# Fitting a minibinder to ribosomal protein S12

This site mixes oily and charged chemistry. Leucine, valine and tyrosine side chains lie among lysines, an arginine and several acidic groups, so a binder has to cover nonpolar surface while leaving nearby charges with water or a partner. The target is 40S ribosomal protein S12 from Chlorarachniophyceae, and the binder is an 81-residue helical miniprotein. All structures and binding outcomes here come from a prediction model, not from experiment.

Target sequence: MADEEPMPDVDEGMEVEPEIKEDGPMDPMEALNLVLQKSLHHDGLARGLREVVKALDRKVAKLCVLSKSCDEPSYVKLVQSLCKQHKIPIIQVPDSKTLGEWVGLATINEEGEPEKVVGCSSAAILNWGQPSKAKEVLMKHIAQSSS

Starting binder: GNSEKDEIFLRLAKIISLKDFLAILLGDDDDDDDDDDDITDEDFMKKMQKRFEKKTGVKFKNFDEFMEFLDIFLDYQLENQ

The two are predicted to dock like this:
Amino acid sequence: MADEEPMPDVDEGMEVEPEIKEDGPMDPMEALNLVLQKSLHHDGLARGLREVVKALDRKVAKLCVLSKSCDEPSYVKLVQSLCKQHKIPIIQVPDSKTLGEWVGLATINEEGEPEKVVGCSSAAILNWGQPSKAKEVLMKHIAQSSS
Amino acid sequence: GNSEKDEIFLRLAKIISLKDFLAILLGDDDDDDDDDDDITDEDFMKKMQKRFEKKTGVKFKNFDEFMEFLDIFLDYQLENQ
Repeated sequence: MADEEPMPDVDEGMEVEPEIKEDGPMDPMEALNLVLQKSLHHDGLARGLREVVKALDRKVAKLCVLSKSCDEPSYVKLVQSLCKQHKIPIIQVPDSKTLGEWVGLATINEEGEPEKVVGCSSAAILNWGQPSKAKEVLMKHIAQSSS
Repeated sequence: GNSEKDEIFLRLAKIISLKDFLAILLGDDDDDDDDDDDITDEDFMKKMQKRFEKKTGVKFKNFDEFMEFLDIFLDYQLENQ
């Protein structure tokens, strides 16, 4: 009998690819971040009031994301009115800075940290991008929140 | 300036549906605007004020008054859908 598996797997150098760890349970906000990233990279994300309002009016938005900390509540109310009228699901994020970071409005410095983040009051997903477990987690969360 | 203005704004909100409001603001394609990705939400809303005034003949004292109207309008729309 041959021990043809000579190498114990010492894979300390193998983990060069930072990969999203989707093996465990995923919290809905983490899922939202991942979904936004996939949509952004697939060019399917509307960001900011103008793009979001136009997408909602044309009925091409599939999910809307709003910040509760927006400085101008009327902007949020406009988006809410459109979402309610067109029955588009809404997920809220507590902070415009967090949403801005998640939708790619952040400048990353050479140390890999966000250096400047433009706040974002609203975003809308027009195209989910590639299929993901994060989308499934997020959609279950939305279904449980909206009866 | 007193609550008489608010009453006028509420009356407009009862007459103009959200759909018609957006058609006034977005459906004019004359394109007289340069819509860059760098436009801020506030700059977008200032352009909406200008389009609304042009198409309806309503004139607001300033941008703040337009935002007061918008707030009343949207509160009405959210409560009556």

Each step edits the incumbent, the best design so far, and is compared with it.

## Binder helix 2 and the acidic loop

Step 1. What does L18I/L26F do in helix 2?

Result: The pair is predicted to be tolerated, and the incumbent stays. Ile18 keeps the target's Leu82 and trades Ser81 for Gln85, while Phe26 moves from the target's Asp57 to Val53 and Lys54. Both remain nonpolar, and their contacts seem merely redistributed.

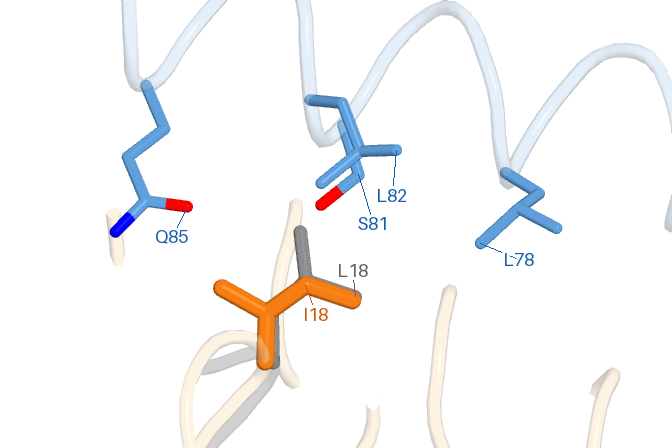
L18I near target Ser81, Leu82 and Gln85, with the old side chain gray, the new one orange and target residues blue. Each close-up shows one of several predicted models, with close polar atoms joined by dashes; only those that persist from model to model count as bonds in the text.

Step 2. How does L22H/D36E/L74F fare?

Result: It is predicted to improve binding and becomes the incumbent. His22 retains the target's Leu82 and adds hydrogen bonds to Ser81 and Gln85. In helix 4, the larger Phe74 covers the target's Lys77 and Leu78, as leucine did, and also reaches Ser81. Loop residue Glu36 makes no steady contact. Either helix edit could explain the gain.

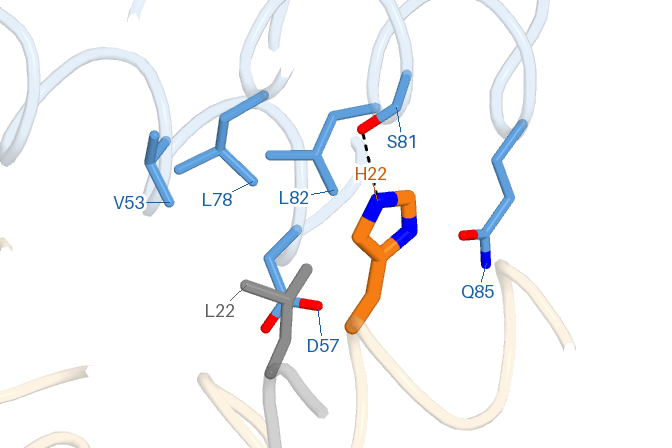
L22H with target Ser81, Leu82 and Gln85.

Step 3. What follows from L18E/D30Y/D41F?

Result: The set is predicted to be severely damaging. Glu18 loses leucine's contact with the target's Ser81, and loop residue Tyr30 only grazes Asp57 and Arg58. In helix 3, Phe41 adds the target's Glu72 and Ser74 to Leu49 and Tyr75, but the pose shifts. Charge at 18 or bulk at 41 may be responsible.

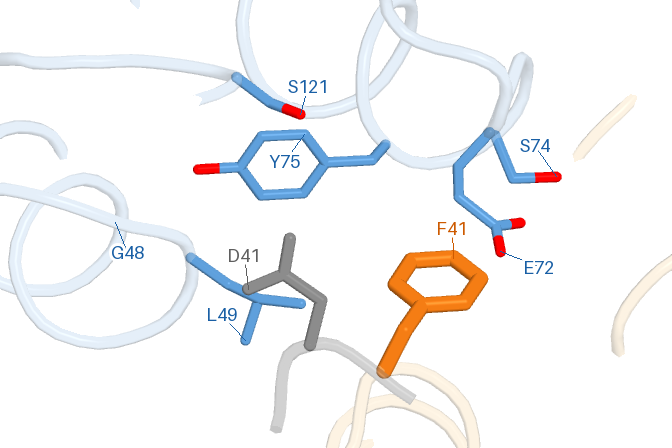
D41F with target Leu49, Glu72, Ser74 and Tyr75.

Step 4. What is the effect of L18H/K19H?

Result: Binding is predicted to weaken. Neither histidine holds a steady contact, whereas Leu18 touched the target's Ser81 and Lys19 its Gln85. The binder's His22 also leaves Ser81 and Leu82, suggesting that helix 2 sits less securely.

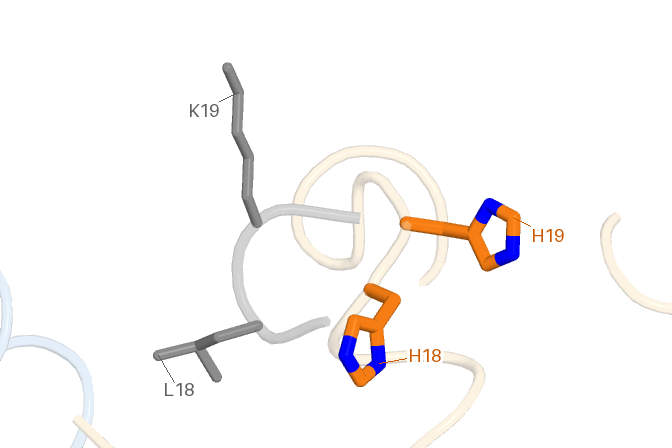
L18H/K19H, with the old binder laid onto the new pose and no target residue near enough to draw.

Step 5. Does D35E/D38G matter?

Result: These loop edits are predicted to be tolerated, leaving the incumbent in place. Neither position steadily touches the target before or after, which probably explains the indifference.

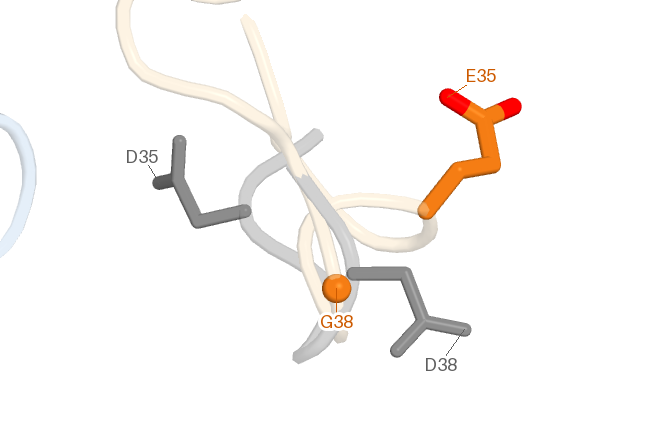
D35E/D38G, with the old binder overlaid on the new pose and no target residue within drawing range.

## The nonpolar patch and its rim

Step 6. What comes of H22M/M45L?

Result: The pair is predicted to be advantageous and is carried forward. Met22 gives up histidine's hydrogen bonds and simply rests against the target's Leu82, a natural partner for a flexible nonpolar chain. In helix 3, Leu45 keeps the target's Leu49 but loses Tyr75 and Leu78. The binder's Met48 now reaches that leucine, and its Asp41 hydrogen-bonds to Tyr75. Repacking may account for the gain, though neither edit is isolated.

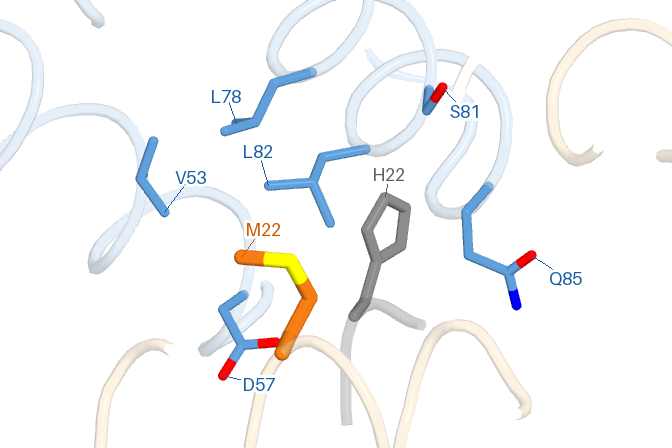
H22M with target Leu78, Ser81, Leu82 and Gln85.

Step 7. How does the design respond to D32Q/E36Y/L78V?

Result: The edits are predicted to impair binding greatly. In this incumbent, the binder's Glu36 forms a salt bridge with the target's Arg50, which Tyr36 loses. Gln32 drops aspartate's faint contact with Arg50 and Lys54. In helix 4, the shorter Val78 keeps a backbone hydrogen bond to the target's Lys84 but no longer covers Lys77, Gln80 or Ser81. Lost charge and lost reach may both contribute.

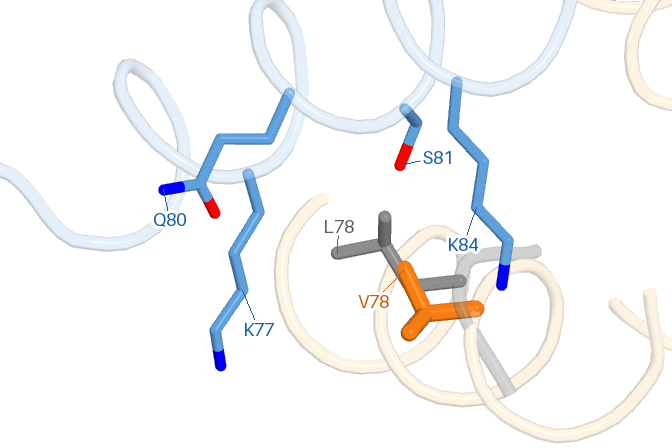
L78V with target Lys77, Gln80, Ser81 and Lys84.

Step 8. What happens with L18N/D29K/E36P/D75L?

Result: Binding is predicted to weaken sharply, and the binder cannot be placed reliably. The edits remove Glu36 and Asp75, which formed salt bridges with the target's Arg50 and Lys77, and make position 18 polar where leucine met Leu82 and Gln85. Position 29 had no steady contact. Losing acidic partners for this basic surface is one plausible cause.

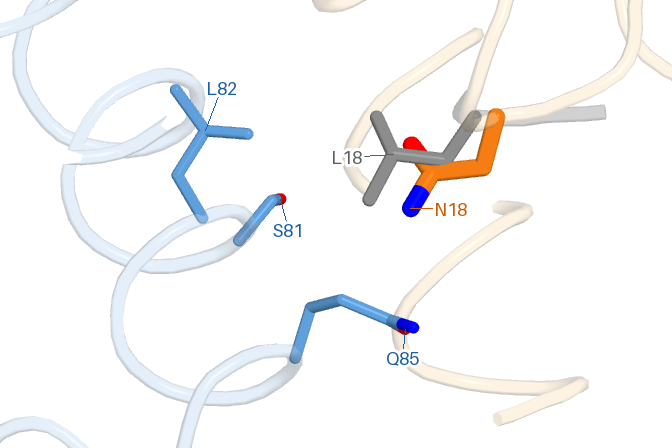
L18N, laid onto the earlier design's pose, with target Ser81, Leu82 and Gln85.

Step 9. Where does K14E/I15T/K55R/M67L lead?

Result: It is predicted to impair binding. Positions 14 and 15 in helix 1 and 55 in helix 3 have no steady target contact in either form. In helix 4, Leu67 preserves methionine's contact with the target's Glu72 and its backbone hydrogen bond to Ser74. These contacts do not explain the loss.

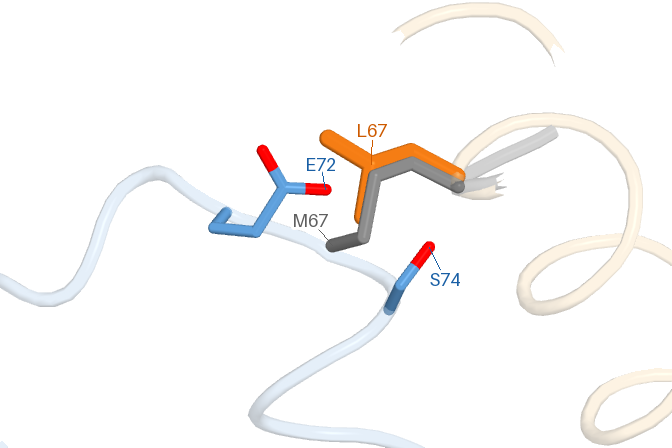
M67L with target Glu72 and Ser74.

Step 10. What does L45I/L78F bring?

Result: The pair is predicted to be highly damaging. Ile45 keeps the target's Leu49 and adds Tyr75, although the binder's Asp41 loses its hydrogen bond to that tyrosine. Phe78 lies against the target's Gln80 and Lys84, abandoning Lys77 and Ser81. Valine lost those partners too, so leucine's shape may suit this position, though neither replacement is tested alone.

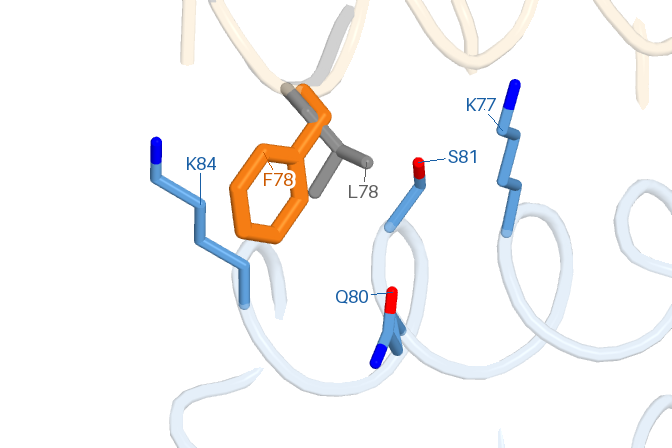
L78F with target Lys77, Gln80, Ser81 and Lys84.

## Binder helices 3 and 4

Step 11. How does F74N/Q77N turn out?

Result: It is predicted to weaken binding substantially. Asn74 still touches the target's Lys77 and Leu78 and hydrogen-bonds to the Ser74 backbone, but loses Ser81. Asn77, like the glutamine before it, only brushes Ser81. An amide may be a poor cover for the target's leucine.

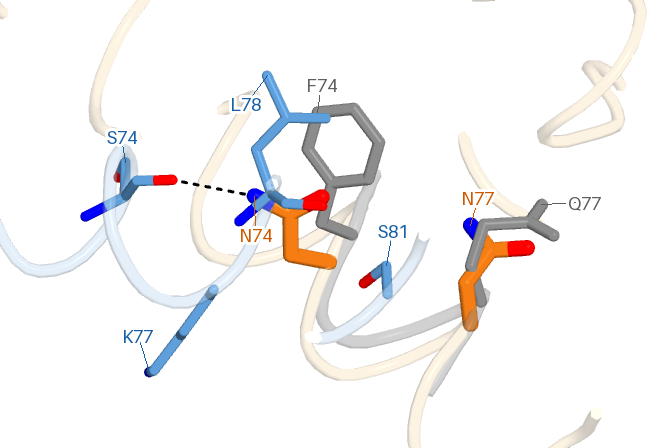
F74N/Q77N with target Ser74, Lys77, Leu78 and Ser81.

Step 12. What about D32Y/F74Y?

Result: These edits are predicted to be very damaging. Tyr74 keeps the ring's contacts with the target's Lys77, Leu78 and Ser81 but loses the backbone hydrogen bond to Ser81. Tyr32 makes no steady contact. The added hydroxyl or the missing loop charge could matter, but such modest contact changes hardly explain so large a drop.

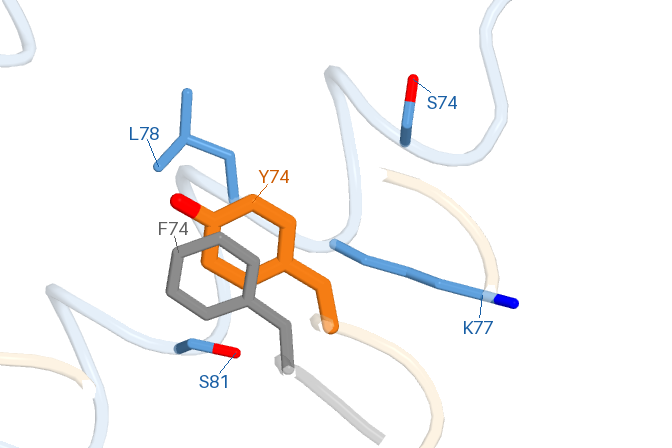
F74Y with target Lys77, Leu78 and Ser81.

Step 13. What is the outcome of M22E/D32T/F74N?

Result: Binding is predicted to weaken. Glu22 keeps the target's Leu82 and hydrogen-bonds to His86, but brings negative charge close to Asp57, where repulsion is likely. Thr32 loses the faint loop contacts. Asn74 stays on the target's Lys77 and Leu78 and hydrogen-bonds to Ser81. The loss is smaller than in step 11, which shares F74N, so the accompanying edits appear to matter.

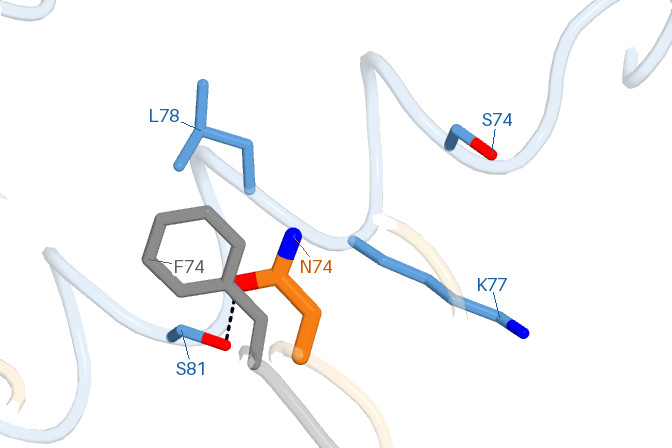
F74N with target Lys77, Leu78 and Ser81.

Step 14. How does F44D/L45A affect the design?

Result: It is predicted to impair binding severely, with no dependable binding geometry. Both original helix 3 side chains covered the target's Leu49, and Phe44 also lay against Arg50. Aspartate could in principle pair with arginine, but it and alanine probably supply too little nonpolar surface.

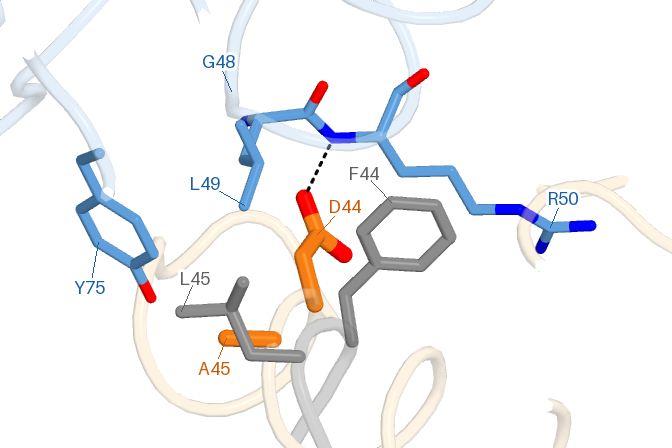
F44D/L45A with target Leu49, Arg50 and Tyr75.

Step 15. What does T40G/M67L do?

Result: The pair is predicted to be tolerated, and the incumbent is retained. Loop position 40 has no steady contact in either form. Leu67 keeps the backbone hydrogen bond to the target's Ser74 while losing Glu72. This suggests that the loss in step 9 involves the other edits there, perhaps through the binder's own fold.

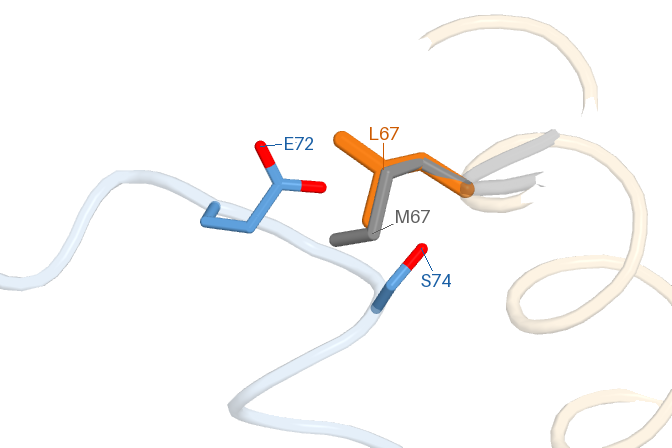
M67L beside target Glu72 and Ser74.

Step 16. How does L45M/D64R/M67K/D71N compare?

Result: The set is predicted to strengthen binding and becomes the incumbent. Restored Met45 spans the target's Leu49, Tyr75 and Leu78. Lys67 turns a simple contact with the target's Glu72 into a salt bridge. Asn71 exchanges aspartate's salt bridge to Lys77 for a hydrogen bond, and also bonds to the target's Ser74 backbone. Arg64 makes no steady contact. Broader packing and the new charge pair are both plausible contributors.

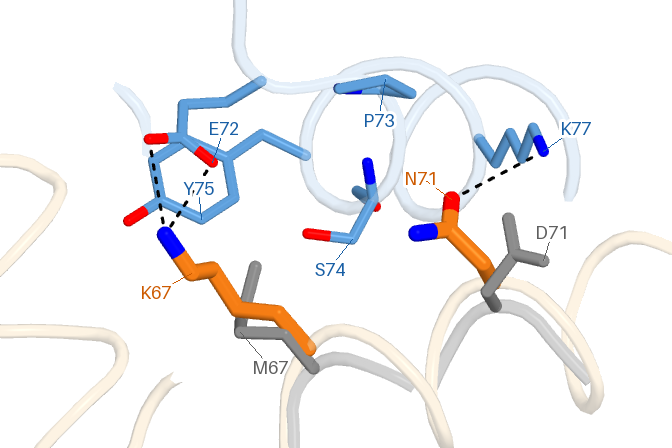
D71N/M67K with target Glu72, Ser74 and Lys77.

Step 17. What results from D41Y/F44Y/F63I/N71S?

Result: It is predicted to be strongly damaging. Tyr41 touches more of the target, including Cys70, Glu72 and Ser121, but loses aspartate's hydrogen bond to the Leu49 backbone. Tyr44 trades the target's Val53 for Tyr75, Ile63 loses a faint contact with that tyrosine, and Ser71 keeps only the bond to Lys77. The binder's Met45 also leaves Leu49. As in step 3, a ring at 41 may unsettle its neighbours.

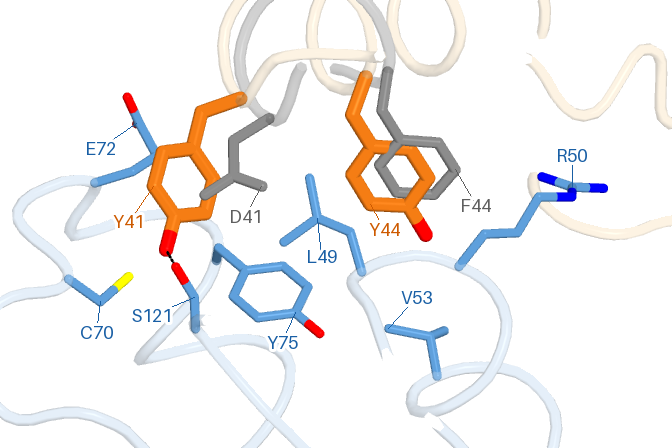
D41Y/F44Y, with the old binder laid onto the new pose, near target Leu49, Arg50, Val53 and Tyr75.

Step 18. What is the effect of L10M/N71E/F74T?

Result: The edits are predicted to be tolerated, and the incumbent stands. Met10 in helix 1 makes no steady contact. Glu71 loses the target's Ser74 but forms a salt bridge with Lys77, while Thr74 keeps Lys77 and Leu78 without Ser81. A ring at 74 is therefore not essential in this combination, perhaps because the salt bridge compensates.

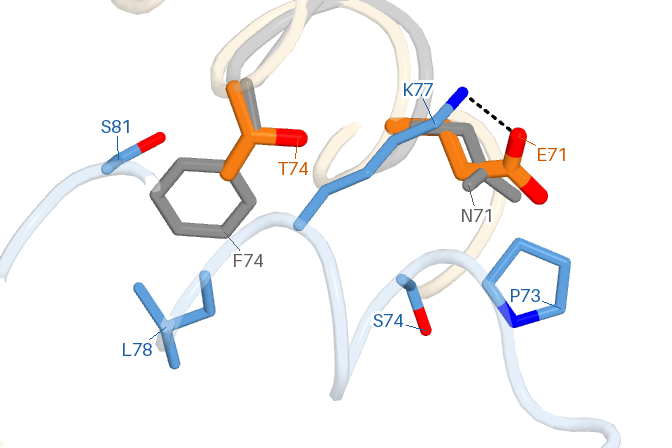
F74T/N71E with target Ser74, Lys77, Leu78 and Ser81.

## The whole interface

The best design comes from step 16 and differs from the start by L22M/D36E/D64R/M67K/D71N/L74F. It is predicted to improve binding greatly over the start, and its interface is modelled with confidence.

Final binder: GNSEKDEIFLRLAKIISLKDFMAILLGDDDDDDDDEDDITDEDFMKKMQKRFEKKTGVKFKNFREFKEFLNIFFDYQLENQ

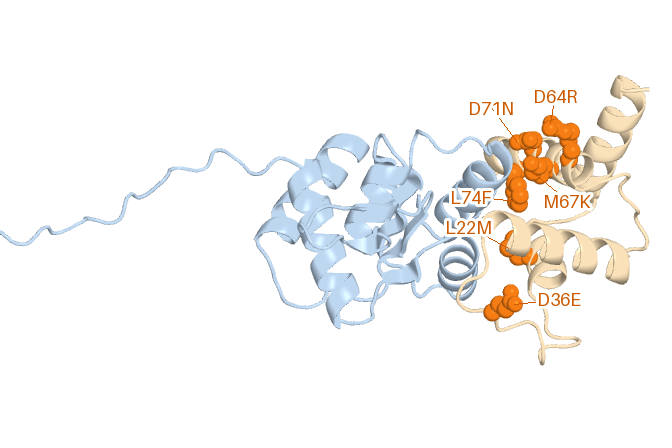
The final complex, with the target pale blue, the binder pale orange and side chains that differ from the start as orange spheres.

The predictions favor nonpolar cover for the target's Leu49, Val53, Tyr75, Leu78 and Leu82. The binder supplies it through Met22, Leu26, Phe44, methionine or leucine at 45, and Phe74, although threonine is tolerated at 74 alongside Glu71. Beside the target's Ser81 and Gln85, they favor leucine or isoleucine at binder position 18, and leucine at 78 along Lys77 and Ser81.

Around this patch, they favor matched polar groups on the binder: Asp41 for the target's Leu49 backbone, Lys67 for Glu72, and Asp75 plus asparagine or glutamate at 71 for Lys77. Acidic loop residues at 32 and 36 may help near Arg50, though their contacts come and go.

They disfavor designs with polar residues at 18, an acid at 22, rings at 41, Asp44 with Ala45, asparagine or tyrosine at 74, or valine or phenylalanine at 78. Because every step combines edits, these preferences remain inferences.